# Designing a minibinder against the phage PhiH1 repressor

The target is the phage PhiH1 repressor protein.

Target sequence: MVERVRWMAPVDYEIMLFFDEHPILVSPRVLGANIDYDRQYVSKRCRTLSDAGLLTAVDTGLYQLTDTGRTYLEGDLDVSELEPED

Starting binder sequence: DDEAYFRFEQRRTSKKLLRNGGVSDEKIKAFMQALAESKKPLDITEELVEKILKLSPEEVKAEVRELLQ

This is the structural model for those sequences.
């Protein structure tokens, strides 16, 4: 049974869905335009997803999936691996 | 609110079920493309997996679109 990741916000799922369909390099501006979220908020979430290991920053302001992010999208990652330790 | 989470989980579960059933990556991509075009859920049965194994990627898209009508 796959459990919800506690720290992920609705926008994080939209970001991950975008990368699932478009495995490319994009900026938070492009992401925000495509998923209909504010660019600054998307930028904050991209940093959070990167800190969690799901995305990586390539250049200033560009992001792409990591191997971990792809594994999560494919259903092969245990949700506990994404939760911070207490 | 939770709609994004449920769409996300449906996609993850679908990919896993198809892969576990032996469906090629090319067919999984076709399946997921057609599924993403609709906002409707699709139950992946063993019967559907067995059918998909016999279909081309283009035929998989058509089958998914029919099932979601």
């Amino acid at each position: 049974m796959v459990e919800r990741v506690r720290w992920m916000a609705p926008v994080d799922y939209e970001i991950m869905l975008f990368f699932d369909e478009h495995p490319i390099l994009v900026s938070p501006r492009v992401l925000g335009a495509n998923i209909d979220y504010d660019r600054q908020y998307v930028s904050k979430r991209c940093r959070t997803l990167s800190d969690a290991g799901l995305l990586t920053a390539v250049d200033t302001g560009l992001y792409q999936l990591t191997d971990t992010g792809r594994t999560y999208l494919e259903g092969d990652l245990d949700v506990s691996e994404l939760e911070p330790e207490d | 609110d939770d709609e994004a989470y449920f769409r996300f989980e449906q996609r993850r579960t679908s990919k896993k079920l198809l892969r576990n059933g032996g469906v090629s990556d090319e067919k999984i991509k076709a399946f997921m493309q057609a599924l993403a075009e609709s906002k409707k859920p699709l139950d992946i049965t063993e019967e559907l997996v067995e059918k998909i194994l016999k279909l081309s990627p283009e035929e998989v898209k058509a089958e998914v679109r029919e099932l979601l009508q």

Every structure and binding effect described here is a computed prediction, and none has been measured.

1. What happens when the starting binder takes the swaps D1L, Y5W and R11Y? Together they are predicted to be harmful, so the starting design remains the baseline. In that design, binder D1 grazes target P10, Y5 rests against target R4 and Y13, and R11 lies on target L17 while forming a salt bridge with target D20. The new design cannot be placed reliably on the target, so its contacts are unknown. Tyrosine cannot replace arginine's charge, which may account for part of the loss.

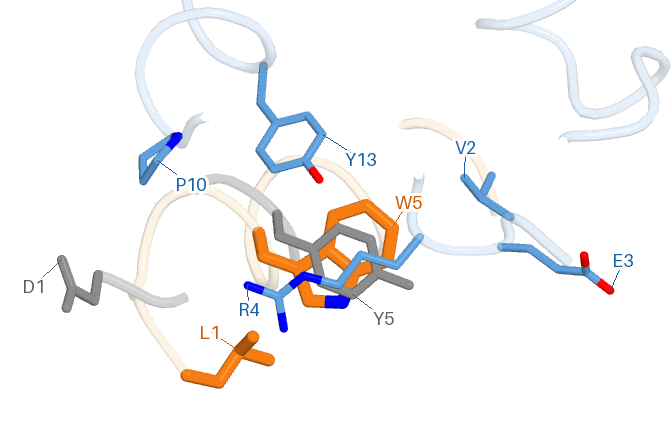
Binder swaps Y5W and D1L near target R4, P10 and Y13, with old side chains in gray, new ones in orange and target residues in blue. Only one of the repeated predictions is pictured each time, with dashes for its possible hydrogen bonds; the text goes by what most predictions agree on, which may be fewer bonds.

2. How does the binder fare with Y5F and F8M? This pair is expected to enhance affinity greatly, and the design becomes the baseline. Binder F5 keeps the contacts with target R4 and Y13 and adds target V2. Binder M8 occupies the same largely hydrophobic patch as F8 did: target Y13, M16, L17, Y72 and L73. Further along the first helix, binder R12 gains contact with target G75 and a hydrogen bond to the backbone of target L77, while binder R11 leaves target L17. Dropping a hydroxyl may suit the nonpolar valine, and flexible methionine may fit the patch better than a rigid ring, but neither swap can be credited alone.

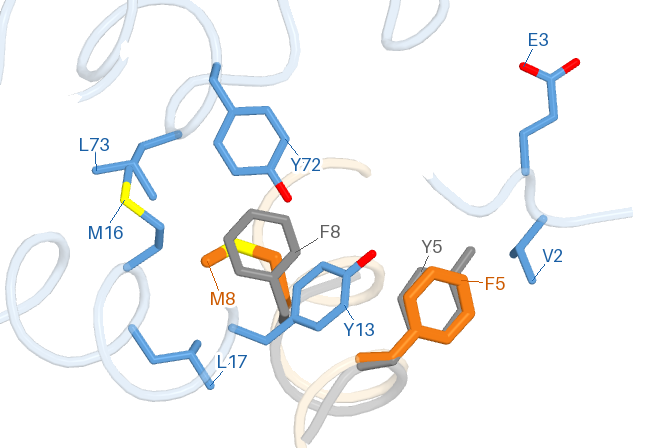
Binder swaps F8M and Y5F among target V2, Y13, M16, L17, Y72 and L73.

3. What do A4N, R12V and K16Y do to this baseline? They are predicted to be very harmful and are not kept. Beforehand, binder A4 sits against target E14, and K16 skims the target loop around G75. Binder R12 lies along target Y72, L73 and G75, donating hydrogen bonds to the backbone of target Y72 and L77. No dependable model of the new complex emerges, but valine's short, nonpolar side chain cannot make those bonds, a plausible cost.

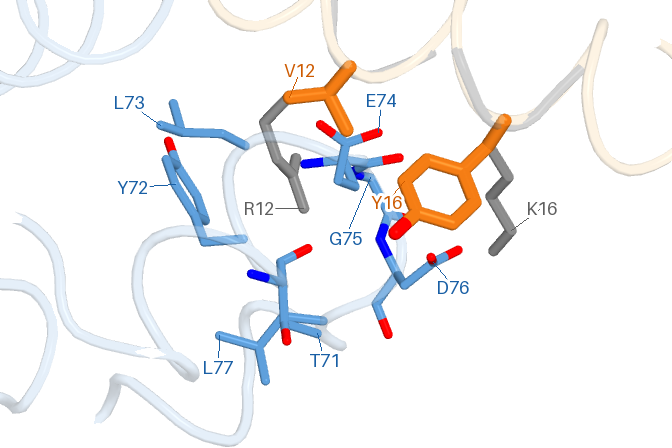
Binder swaps R12V and K16Y, overlaid on the baseline pose beside target residues T71 to L77.

4. Do M8F, S14A and K15R help or hurt? They are expected to reduce affinity sharply, and the baseline stands. Binder F8 meets the same target residues as M8, and position 14 has no lasting contact either way. Binder R15 keeps lysine's salt bridge to target D20, but loses its bridge to target E74 and its hydrogen bond to the backbone of target L73. Binder R19 also loses its bridge to target E74. Preserving charge does not guarantee preserving geometry, though the returning ring at position 8 may share the blame.

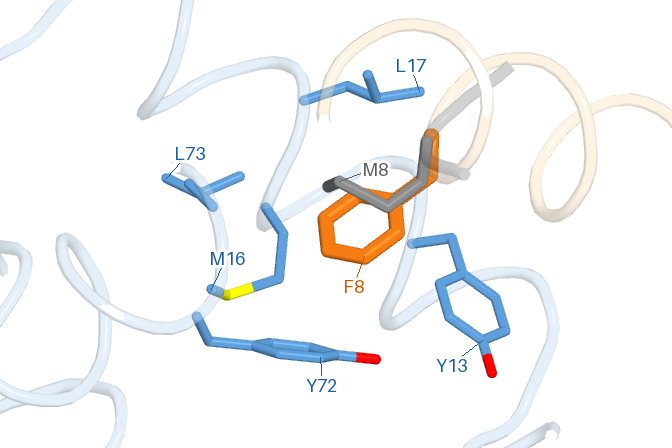
Binder swap M8F against target Y13, M16, L17, Y72 and L73.

5. What if the swaps are A4E and F5N? Predicted affinity falls steeply, and both are dropped. In the baseline, binder A4 touches target E14, while F5 covers target V2, R4 and Y13. The new design's placement is uncertain, so the explanation is an inference: glutamate would put a negative charge beside another, and asparagine would replace a broad nonpolar face with a small polar group.

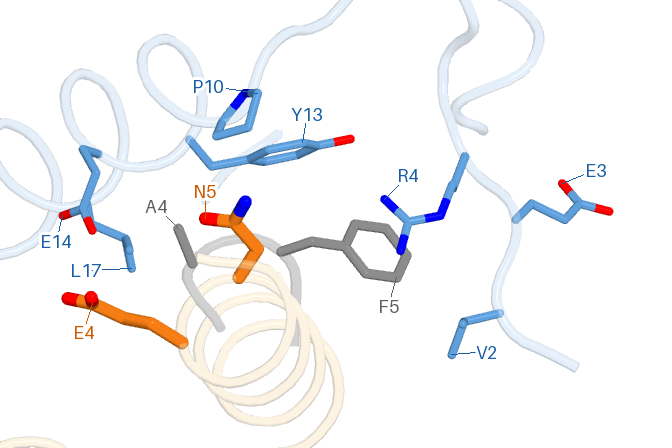
Binder swaps F5N and A4E, overlaid on the baseline pose near target V2, R4, Y13 and E14.

6. How about D1R, F5D and K16L? The combination is predicted to be strongly harmful, leaving the baseline unchanged. Binder D1 and K16 make only glancing contacts, whereas F5 sits firmly against target V2, R4 and Y13. There is no trustworthy bound structure to inspect. Although aspartate could in principle pair with target R4, losing the ring's packing seems the likeliest problem.

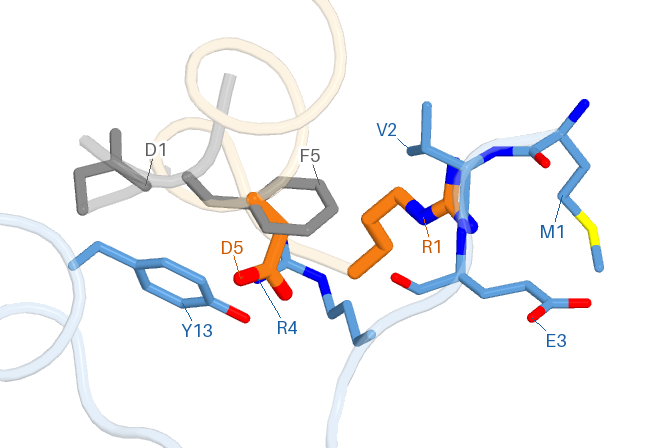
Binder swaps F5D and D1R, overlaid on the baseline pose near target M1, V2, R4 and Y13.

7. What is the effect of F5W with R7K? A large reduction in affinity is expected, so neither carries forward. Binder W5 still meets target V2, R4 and Y13. Binder K7, like the arginine before it, forms a salt bridge with target E14 and leans on target L17. The partners are unchanged, so the contacts do not explain this result.

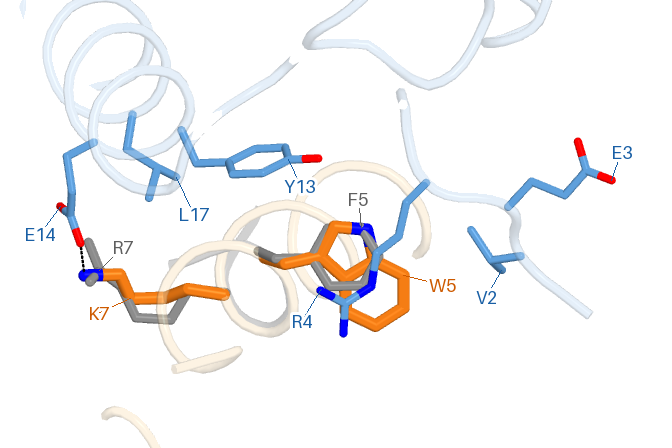
Binder swaps F5W and R7K beside target V2, R4, Y13, E14 and L17.

8. Where do R7Y and R11I lead? They are predicted to be very harmful, and the baseline holds. Binder R7 pairs with target E14 and touches target L17, while binder R11 pairs with target D20. The altered binder finds no convincing position on the target. Neither replacement is charged, so removing both arginines may leave this acidic stretch short of positive partners.

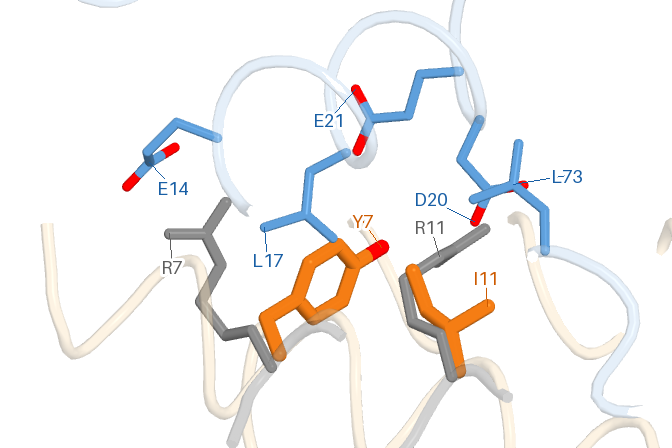
Binder swaps R11I and R7Y, overlaid on the baseline pose beside target E14, L17, D20 and E21.

9. What comes of combining A4R and F5W? The design is expected to have much lower affinity and is set aside. The swaps alter binder A4, next to target E14, and F5, against target V2, R4 and Y13. Arginine near glutamate looks attractive on paper, but both replacements add bulk where the surfaces already meet. Crowding is possible, although the modelled complex is too uncertain to show it.

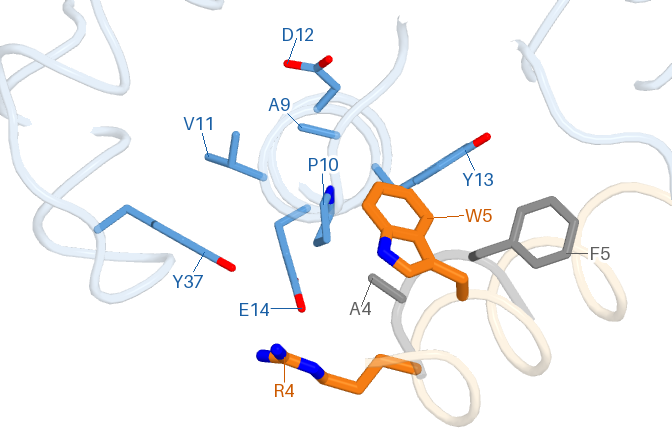
Binder swaps F5W and A4R, overlaid on the baseline pose near target P10, Y13 and E14.

10. How does the binder respond to D1S, R7Y and K39R? These swaps are predicted to be very helpful, and all three enter the baseline. Binder S1 brushes target P10 just as D1 did. Binder Y7 stays against target L17 but gives up the salt bridge to target E14. That glutamate now pairs with R39, in a binder loop where lysine made no lasting contact. The gain may come from dividing the work, with a ring on the leucine and another arginine supplying the charge. R7Y also appears in design 8, so the loss there may reflect R11I or the absence of R39.

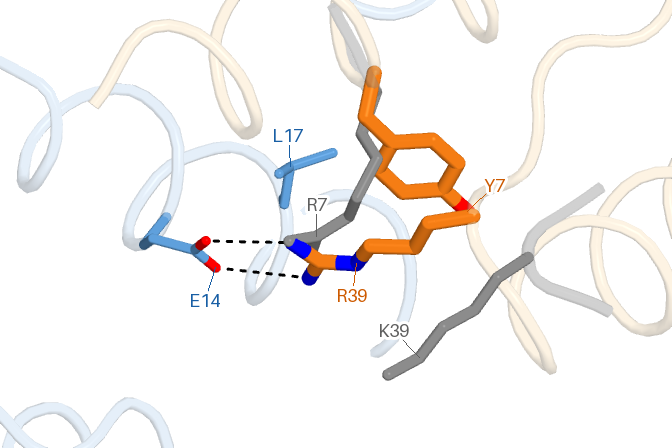
Binder swaps R7Y and K39R beside target E14 and L17.

11. What follows from D2Q and R19A? They are expected to reduce affinity greatly and are discarded. Binder D2 forms a salt bridge with target R4. At the other end of the helix, binder R19 pairs with target E74 and D76 and hydrogen-bonds to the backbone of that glutamate. The new arrangement cannot be modelled with confidence, but neutralizing both residues plausibly loosens both ends of the helix from the target.

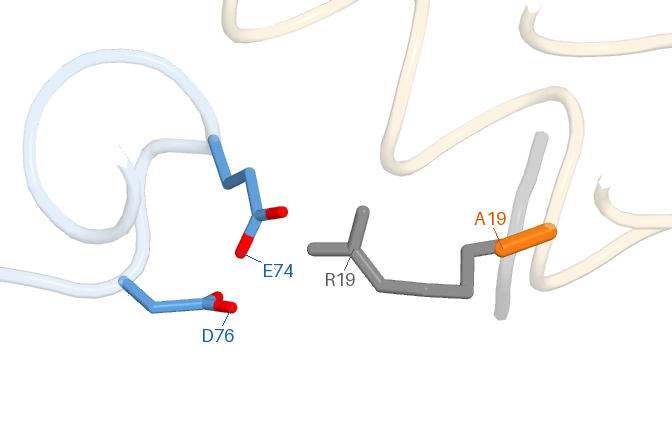
Binder swap R19A beside target E74 and D76.

12. Do S1Y, M8R and R11Y change the picture? They are predicted to be highly harmful, so the baseline stays. Binder S1 is peripheral, but M8 fills the hydrophobic patch around target M16 and L73, and R11 pairs with target D20. No reliable new contacts are available. Burying a charge at position 8 is probably costly, and R11Y, as in design 1, removes a salt-bridge partner.

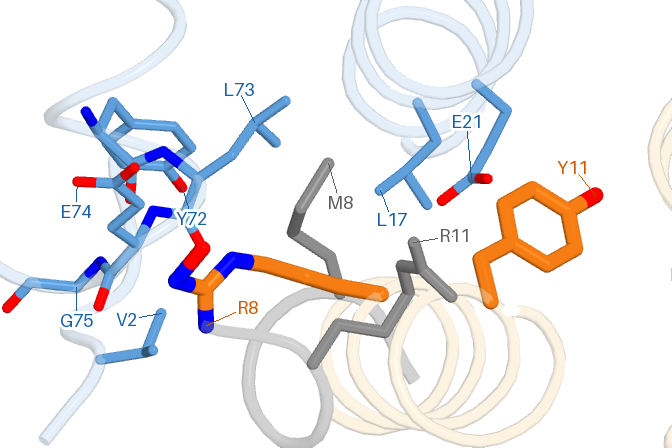
Binder swaps M8R and R11Y near target L17, E21, Y72 and L73.

13. What about S1A, R12I and R19D? Expected affinity drops a long way, and the swaps are not retained. Binder S1 has only a faint contact with target P10 to lose. Isoleucine, however, cannot reproduce binder R12's hydrogen bonds to the target backbone at Y72 and L77, and aspartate at binder position 19 would face the like charges of target E74 and D76. Either could matter, but the design's position on the target is unresolved.

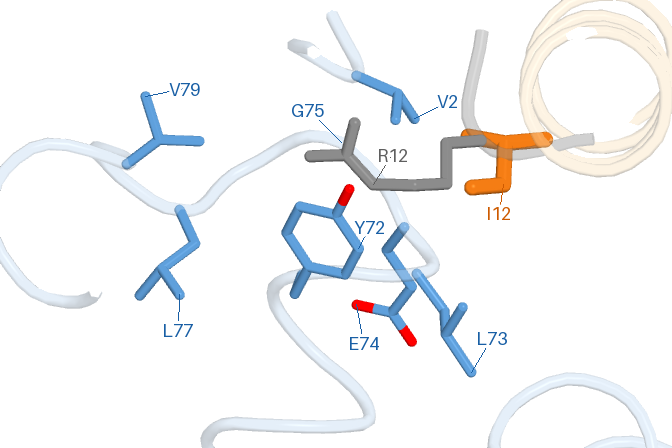
Binder swap R12I beside target Y72, L73, G75 and L77.

14. How do S1E, F5W and R12A play out? The set is predicted to be very harmful and is left behind. Binder E1 still only grazes target P10, and W5 keeps target R4 and Y13 but loses V2. Binder A12 touches target E74, without arginine's backbone hydrogen bonds or its contacts with target Y72, L73 and G75. Binder M8 also loses target M16, and binder K15 loses its hydrogen bond to target L73. New contacts, including a hydrogen bond from binder Y7 to target E21, apparently fail to compensate.

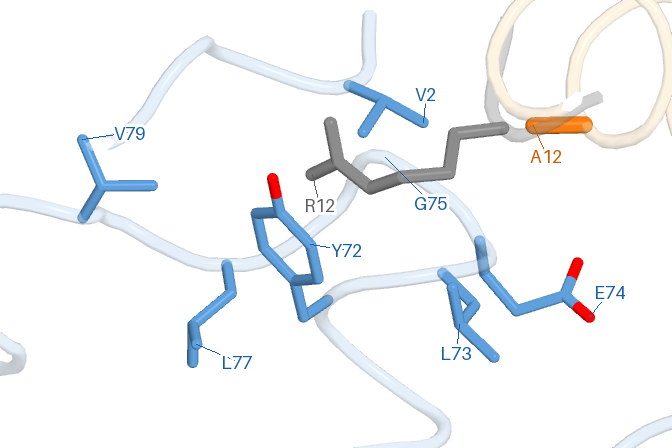
Binder swap R12A near target Y72, L73, E74, G75 and L77.

15. What happens with F6Q and M8G? They are expected to reduce affinity severely, and the baseline is unchanged. Binder F6 has no persistent target contact, whereas M8 nestles among target Y13, M16, L17, Y72 and L73. The prediction settles on no clear complex. Glycine would leave that patch uncovered and tends to destabilize helices, making M8G the more likely cause.

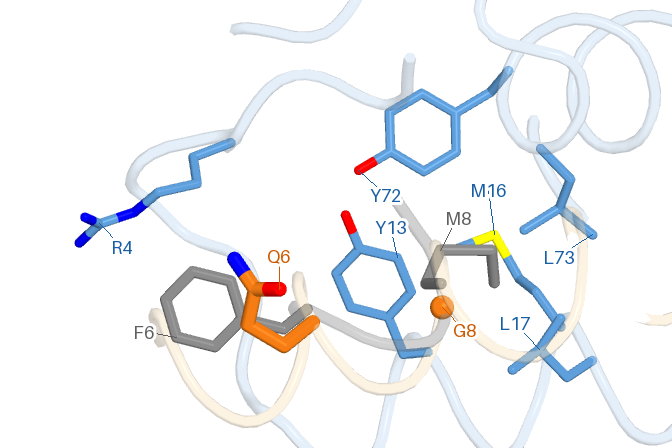
Binder swaps M8G and F6Q with target Y13, M16, L17, Y72 and L73.

16. How does a design with D2A and R19H compare? This pair is predicted to be strongly harmful and is not adopted. Binder D2 pairs with target R4, and binder R19 with target E74 and D76. Where the replacements sit is uncertain, but alanine is uncharged and histidine is mostly neutral at physiological pH. As in design 11, missing salt bridges are a reasonable explanation, with the two positions' shares unknown.

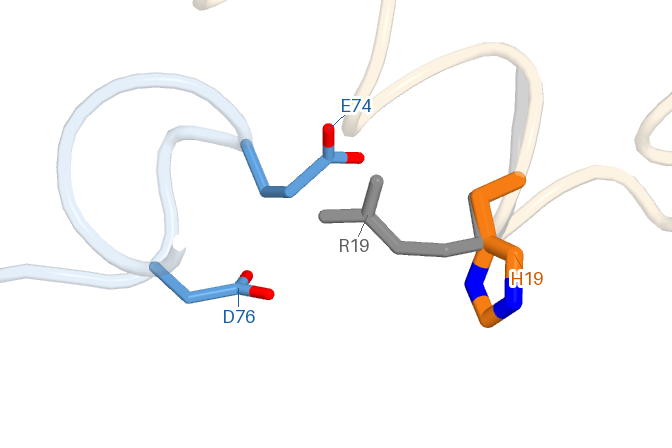
Binder swap R19H, overlaid on the baseline pose beside target E74 and D76.

17. What do E9K and K15Y bring? A large loss of affinity is expected, so the baseline remains. Binder E9 rests against target V2, whereas K9 only skims target E3, and binder F5 loses its own contact with that valine. Binder Y15 still lies against target E74, but lacks lysine's salt bridges to target D20 and E74 and its hydrogen bond to the backbone of target L73. Both the lost packing and the lost polar links may contribute.

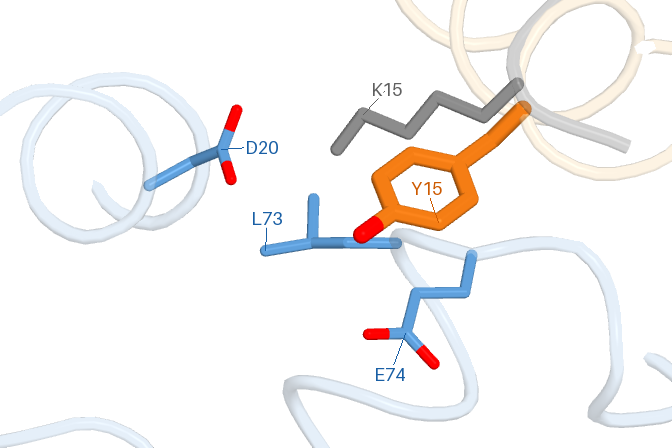
Binder swap K15Y beside target D20, L73 and E74.

The best design overall is design 10, which is predicted to bind far better than the start. It carries D1S, Y5F, R7Y, F8M and K39R, and its interface is modelled with confidence.

Final binder sequence: SDEAFFYMEQRRTSKKLLRNGGVSDEKIKAFMQALAESRKPLDITEELVEKILKLSPEEVKAEVRELLQ

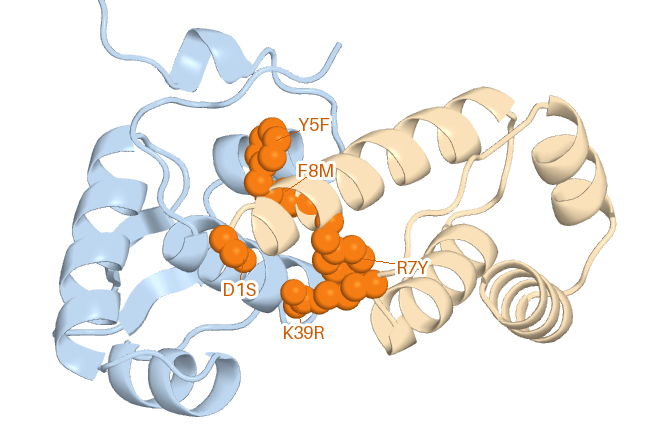
The whole final complex, with the target in pale blue, the binder in pale orange and side chains that differ from the start as orange spheres.

For this target, the predictions favor a binder helix with a nonpolar center flanked by well-placed charges. They favor methionine at binder position 8, against target Y13, M16, L17, Y72 and L73, together with phenylalanine at position 5, against target V2, R4 and Y13. A small alanine at binder position 4 fits beside target E14. Tyrosine at position 7 suits target L17 in a design where binder R39 pairs with target E14.

Around that center, the favored binder has D2 for target R4, R11 for target D20, K15 for target D20 and E74, and R19 for target E74 and D76. Binder R12 supplies the reach and hydrogen-bond donors for the target backbone at Y72 and L77.

The predictions argue against tryptophan or small polar residues at binder position 5, arginine or glycine at 8, larger residues at 4, and short nonpolar ones at 12. They also disfavor removing or reversing a salt-bridging charge without supplying another partner. Because every swap arrives with others, these preferences are inferred from combinations and remain tentative for any single position.